# Editing a Nanobody Against Ferrous Iron Transport Protein A

The starting design is a nanobody that sits across a helix, a loop and a strand of ferrous iron transport protein A from Erysipelotrichaceae. All structures and outcomes here are computed by a model, and none is measured in an assay.

Target: MTTLSTIEIGQTVEVKKLDLDEATALRLQSLGMIIGTKITVLARKGKGTMIIDLRKTRFALGPSITEHIEVEHV

Starting nanobody: EVQLVESGGGLVQTGDSLRLSCAASGSISSNSAMAWFRQAPGKQRELVARVMFNGDKLYADFAKVRFTISRDTAKQTVYLQMSSLRPEDTAVYYCAVVTIPSAYWGQGTQVTVSS

Backbone model:
Amino acid sequence: MTTLSTIEIGQTVEVKKLDLDEATALRLQSLGMIIGTKITVLARKGKGTMIIDLRKTRFALGPSITEHIEVEHV
Amino acid sequence: EVQLVESGGGLVQTGDSLRLSCAASGSISSNSAMAWFRQAPGKQRELVARVMFNGDKLYADFAKVRFTISRDTAKQTVYLQMSSLRPEDTAVYYCAVVTIPSAYWGQGTQVTVSS
């Protein structure tokens, strides 16, 4: 099992599972993070924050979210 | 702060069409989505469709063929055109404006599809 938090800058992965509370999962799904969606890691910031590309939109995600998104290398 | 007003729900027959509207007031960020969710009695709220500020649209599998999301950027209004309605589409439909840390929800509009 691989989580988004472990993915290196420049890599693209596919979302396999959102292992998060319902409210957070609904928000992420609304922004386009559904099973099968491709995510590209663009940068890392302090305190575990990751900048990702999702359907041509950039988002900043903290480790409390990225540690609970299961992904698969594409 | 964002306030949302839904309209357009009602009682219709199988095969009918309905258009839902949701007007947002307040500032909406460029990283937000305007979305439609639905919730049938005893079931969890589920995504129907959403449109990002940049125009990107995403549909749930059940909605891909029969529903169309669109928006009027000048009015900050999102629409859900529902066609070929079926009894299983009966639910309260909610509008939402969603960002990573937060969501704003409307009060919902009832759609009831009879046989």
């Amino acid at each position: 099992m691989t989580t988004l938090s472990t993915i290196e800058i420049g890599q693209t992965v596919e979302v396999k599972k959102l292992d998060l509370d319902e409210a957070t999962a609904l928000r992420l799904q609304s922004l386009g993070m559904i099973i099968g969606t491709k995510i590209t890691v663009l940068a890392r910031k302090g305190k575990g924050t990751m900048i990702i590309d999702l359907r041509k939109t950039r988002f900043a995600l903290g480790p409390s979210i990225t540690e609970h998104i299961e992904v698969e290398h594409v | 702060e964002v306030q949302l007003v839904e309209s357009g729900g009602g009682l219709v027959q199988t095969g009918d069409s309905l258009r839902l509207s949701c007007a947002a007031s307040g500032s909406i960020s460029s990283n937000s989505a305007m979305a439609w969710f639905r919730q049938a009695p005893g079931k969890q709220r589920e995504l129907v469709a959403r449109v990002m500020f940049n125009g990107d649209k995403l549909y749930a599998d059940f909605a891909k063929v029969r529903f169309t999301i669109s928006r009027d950027t000048a009015k900050q209004t999102v629409y859900l055109q529902m066609s070929s309605l079926r009894p299983e589409d009966t639910a309260v439909y909610y509008c939402a404006v969603v960002t990573i840390p937060s969501a704003y929800w409307g009060q919902g509009t009832q759609v009831t599809v009879s046989s």

Numbering is sequential along each chain and follows no antibody scheme. Binder Phe37 (framework), Met52 (CDR2), and Val98 and Ala103 (CDR3) rest on the target helix containing Leu26 to Leu31, while binder Ile100 lies against target Leu31, Phe59 and Leu61. CDR2 supplies most of the polar contacts: Arg50 hydrogen-bonds to the backbone of target Ser30 and Leu31, Asn54 bonds to target Thr57, and Asp56 forms a salt bridge with target Arg55. This design is the first baseline, the running best against which edits are judged.

## 1. N31I, R50H and I100V

Together, N31I in CDR1, R50H in CDR2 and I100V in CDR3 give a large predicted loss. The variant has no reliable modelled position. Histidine probably cannot reach the target backbone as Arg50 does, and valine offers less nonpolar surface than isoleucine, but the round isolates no single cause.

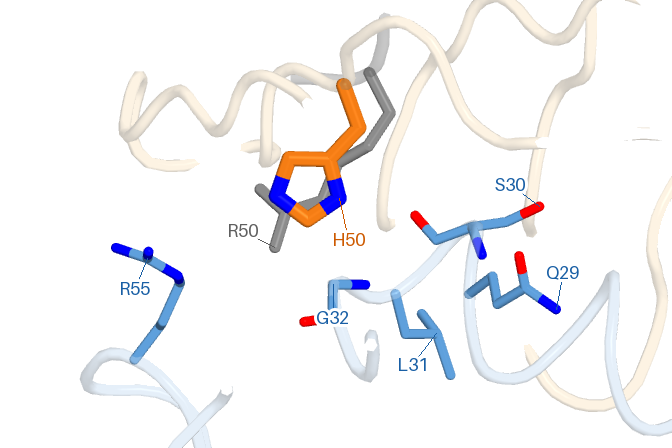
R50H near target Ser30, Leu31 and Arg55, with the old side chain gray, the new one orange and target residues blue. Each close-up shows one of several predicted models, with close polar atoms joined by dashes; the text follows the consensus of the predictions, so the two can differ.

## 2. A33Q, A35L and N54L

With A33Q and A35L in CDR1 and N54L in CDR2, the nanobody is far less likely to bind, by the model. No dependable complex emerges. Both alanines graze target Ser30, so larger residues may crowd the helix, while leucine cannot reproduce the side-chain hydrogen bonding of binder Asn54.

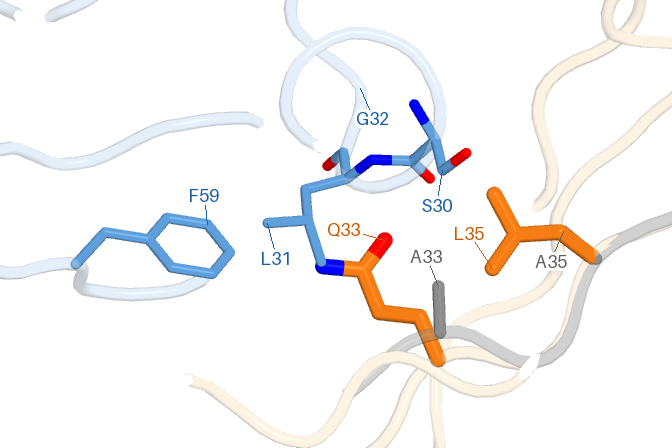
A35L and A33Q laid onto the baseline pose, beside target Ser30, Leu31 and Phe59.

## 3. R50K

R50K alone is predicted to destabilize the complex severely, leaving the binder's placement uncertain. Lysine retains the positive charge, so charge appears insufficient. The likely requirement is arginine's long, forked side chain, which can donate hydrogen bonds to the backbone of target Ser30 and Leu31 at once.

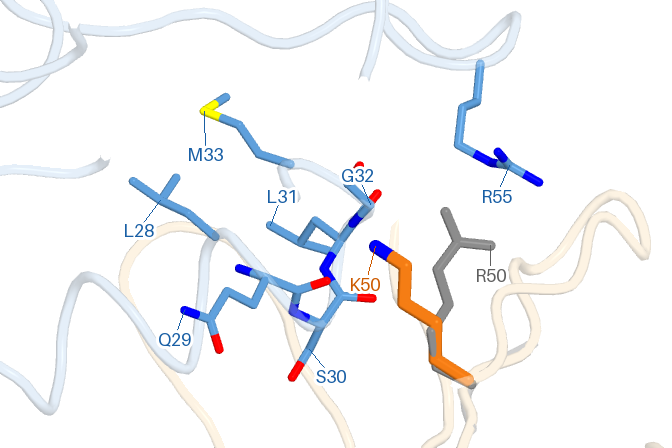
R50K superimposed on the baseline pose, with target Ser30, Leu31 and Arg55.

## 4. N31L, M52H and D56Y

The combination of N31L, M52H and D56Y is predicted to be highly damaging. The model cannot place the variant with confidence. A polar ring replaces the methionine lying on target Leu31, and target Arg55 loses its acidic partner; either change could matter, as could the CDR1 edit.

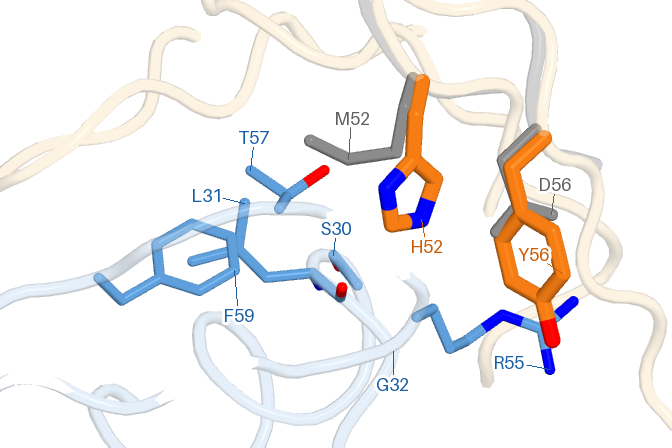
M52H and D56Y overlaid on the baseline pose, near target Leu31, Arg55 and Thr57.

## 5. T99I

T99I in CDR3 is predicted to diminish binding sharply. Binder Thr99 only brushes target Arg27 and Leu31, and the variant yields no trustworthy pose, so the contacts do not explain the result.

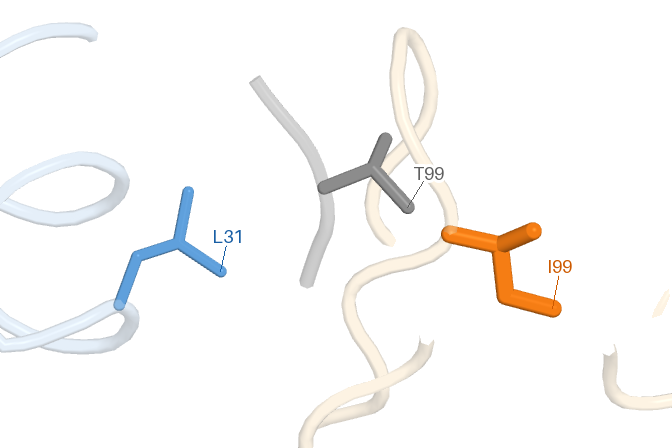
T99I laid onto the baseline pose, next to target Leu31.

## 6. N54K

N54K is predicted to be tolerated, with essentially no change, and the baseline stands. The asparagine's hydrogen bond to target Thr57 disappears and the lysine finds no lasting partner, which suggests that this bond is dispensable.

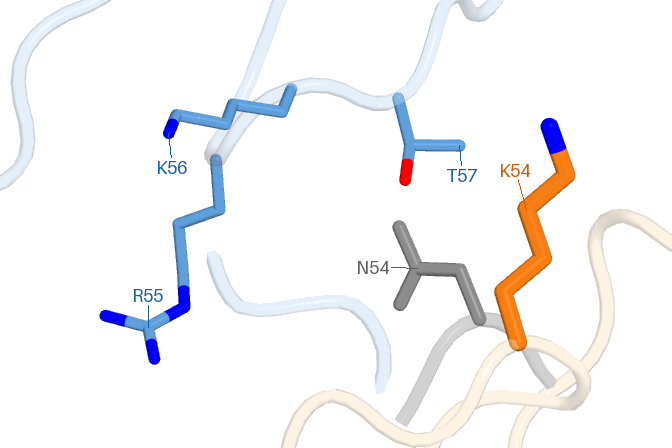
N54K beside target Arg55, Lys56 and Thr57.

## 7. A103Y

A103Y in CDR3 brings a predicted gain and enters the baseline. Like alanine, tyrosine rests against target Arg27, but it adds a hydrogen bond to that residue's backbone. Elsewhere, binder Asn31 settles on target Phe59, binder Leu47 replaces Phe37 against target Ser30, and binder Leu58 leaves target Gly32 and Ile34. The gain may reflect the new bond, this rearrangement, or both.

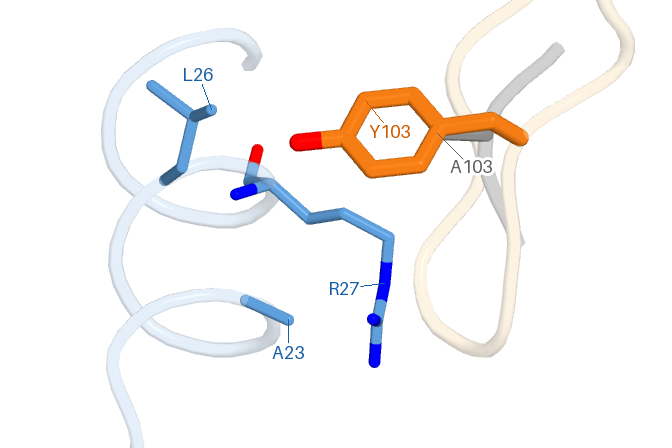
A103Y with target Ala23, Leu26 and Arg27.

## 8. D56S

A large predicted loss follows D56S, and the variant has no well-defined pose. Serine is polar but uncharged, so it cannot keep the salt bridge with target Arg55. Because the edit stands alone, it points to this charge pair as an anchor for CDR2.

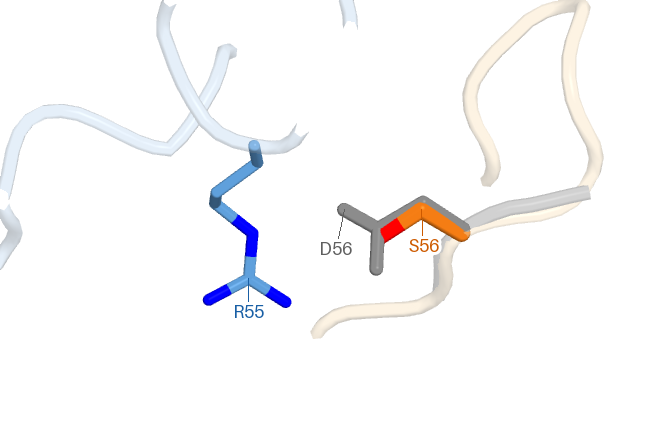
D56S superimposed on the baseline pose, near target Arg55.

## 9. A33I, T99D and Y103Q

A33I, T99D and Y103Q are jointly predicted to destabilize the complex. Binder Ile33 meets target Ser30, Asp99 holds no steady contact, and Gln103 hydrogen-bonds to target Arg27 without the tyrosine's packing. The nanobody shifts, bringing framework Phe37 and Leu47 onto target Gln29. Binder Arg50 loses its bond to the backbone of target Leu31, and binder Asn31 leaves target Phe59, losses that may outweigh the new contacts.

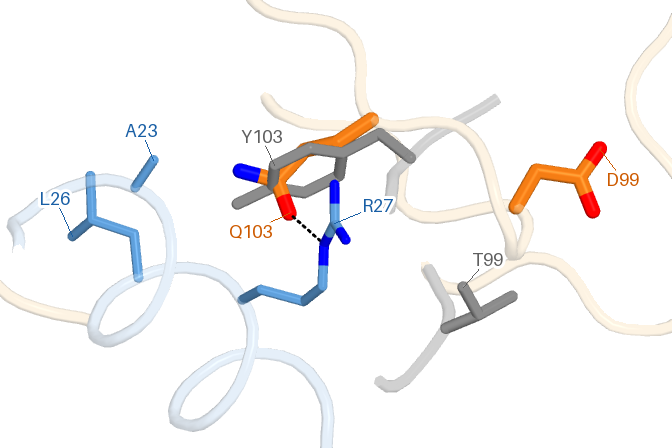
Y103Q and T99D near target Ala23, Leu26 and Arg27.

## 10. N54Y, V98T and P101S

N54Y, V98T and P101S make the nanobody less likely to bind, by the model. Binder Tyr54 still bonds to target Thr57. In CDR3, Thr98 trades packing against target Arg27 for a hydrogen bond to target Ser30, and Ser101 lacks the proline's backbone bond to that arginine. Binder Asn31 and Met52 also lose contacts with the target strand. A looser fit on Arg27 or the strand could be responsible.

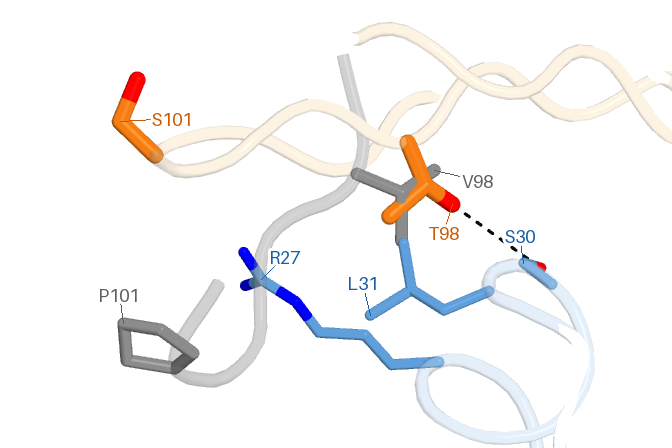
V98T and P101S with target Arg27, Ser30 and Leu31.

## 11. P101E

P101E is predicted to boost binding and joins A103Y in the baseline. The contacts do not explain this: the backbone hydrogen bond to target Arg27 is lost, and glutamate only skims that residue. Longer-range attraction between their opposite charges is one possibility.

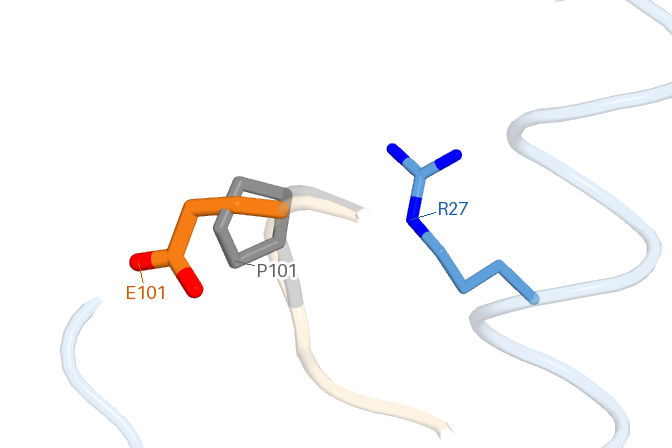
P101E beside target Arg27.

## 12. Y103H

Y103H is predicted to be neutral, so the baseline keeps tyrosine. Histidine stays against target Arg27 but gives up the bond to its backbone and the contact with target Leu26. Neither appears essential in this background.

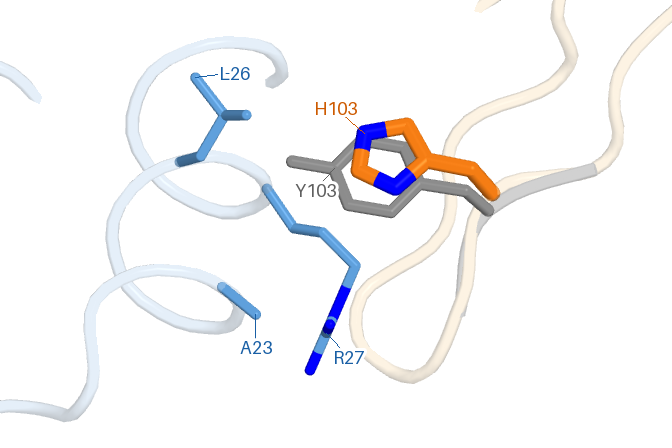
Y103H alongside target Ala23, Leu26 and Arg27.

## 13. M52K

M52K is predicted to be severely damaging, and no convincing complex is modelled. Baseline Met52 lies against target Leu31 and Thr57. Lysine is similarly long and flexible, so the probable cost is a charge placed in a largely nonpolar spot, near both binder Arg50 and target Arg55.

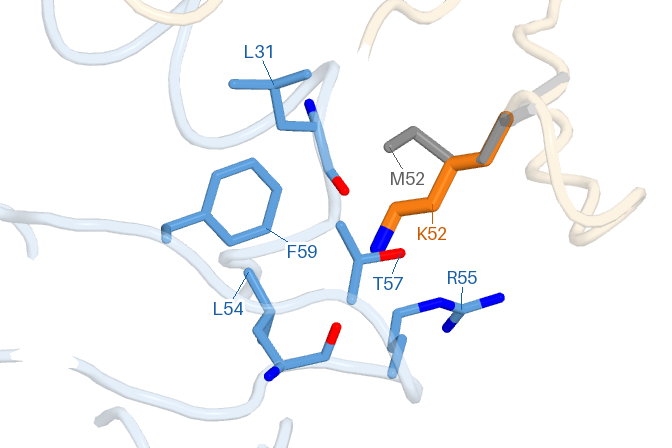
M52K laid onto the baseline pose, among target Leu31, Arg55, Thr57 and Phe59.

## 14. D56W

By the model, D56W leaves the nanobody much less likely to bind. Its position on the target is unresolved. A large aromatic residue fares as poorly as small serine, consistent with a need for the negative charge that pairs with target Arg55.

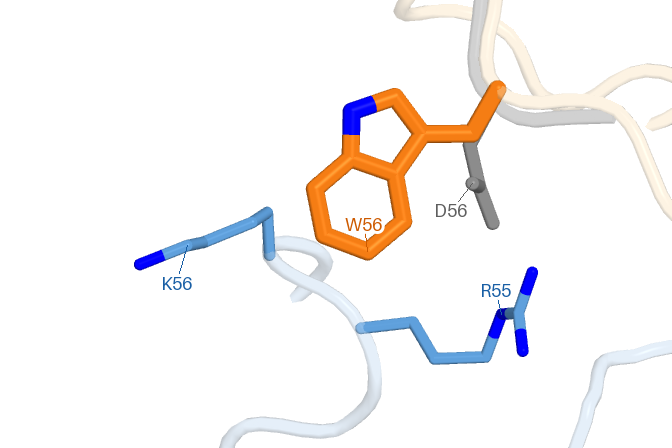
D56W overlaid on the baseline pose, with target Arg55 and Lys56.

## 15. V98Y

V98Y produces a large predicted loss, with no reliable pose to inspect. Valine fits against target Arg27 and Leu31, and a rigid tyrosine ring is probably too bulky for the space beside the helix.

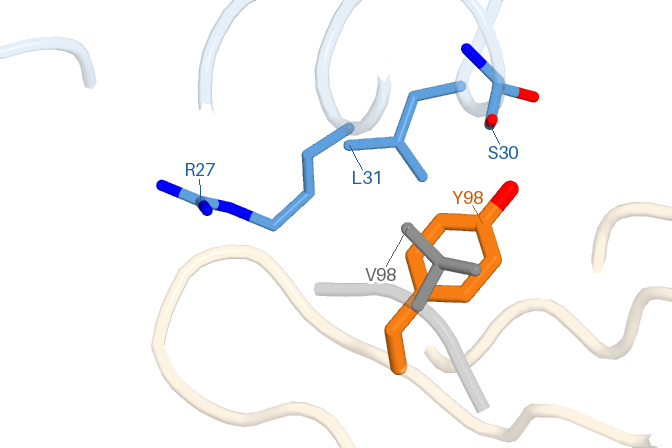
V98Y superimposed on the baseline pose, near target Arg27, Ser30 and Leu31.

## 16. V98I, T99S and Y103A

V98I, T99S and Y103A are together predicted to be advantageous, and all are carried forward. Binder Ile98 keeps the valine's contacts with target Arg27 and Leu31. Ser99 and Ala103 touch the helix only lightly, and both lose their predecessors' hydrogen bonds with target Arg27. The extra carbon of isoleucine may fill the interface better, but no edit can be credited separately.

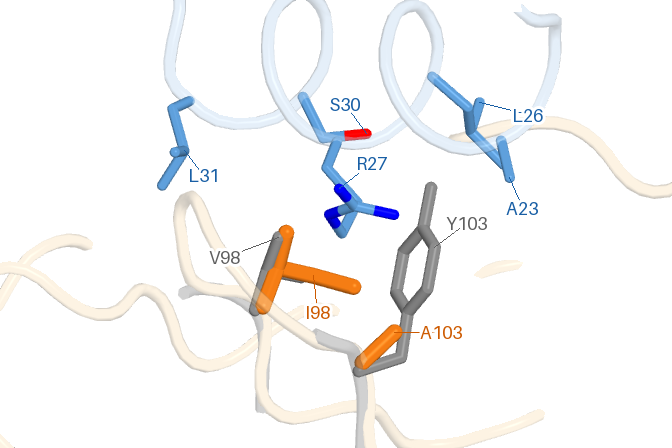
V98I and Y103A with target Leu26, Arg27, Ser30 and Leu31.

## The resulting design

The best design overall comes from round 16 and is far more likely to bind than the starting nanobody, by the model. It carries V98I, T99S and P101E, with position 103 returned to alanine.

Final nanobody: EVQLVESGGGLVQTGDSLRLSCAASGSISSNSAMAWFRQAPGKQRELVARVMFNGDKLYADFAKVRFTISRDTAKQTVYLQMSSLRPEDTAVYYCAVISIESAYWGQGTQVTVSS

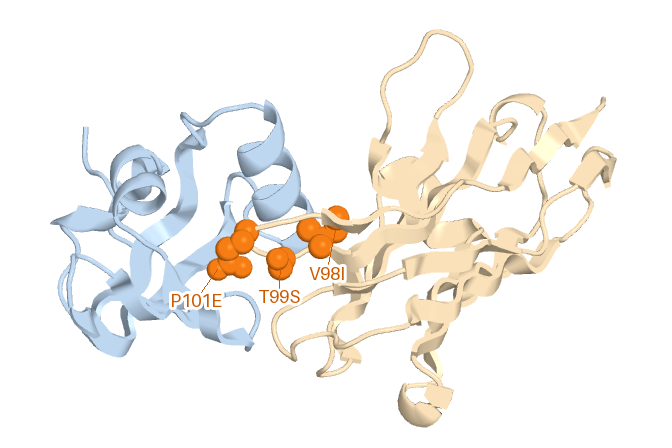
The final complex, with the target pale blue, the binder pale orange and side chains that differ from the start as orange spheres.

## What the target wants from a binder

The predictions favor a nonpolar cluster around target Leu31, flanked by specific polar anchors. The anchors are binder Arg50, which bonds to the backbone of target Ser30 and Leu31, and binder Asp56, which pairs with target Arg55. Every replacement tried at either position, even lysine for arginine, comes with a large predicted loss.

The cluster is best served by methionine at binder position 52, which in the final design reaches target Leu31, Thr57 and Phe59, and by a branched aliphatic residue at 98, against target Arg27 and Leu31. Binder Ile100 covers target Leu31, Phe59 and Leu61, and binder Asn31 also meets Phe59, although neither is edited alone.

Toward the edges, binder positions 54 and 103 accept some variation, and glutamate is favored over proline at 101. The predictions argue against a positive charge at 52, an aromatic ring at 98 and isoleucine at 99. Larger residues at 33 and 35 also warrant caution, though that evidence comes only from combined edits.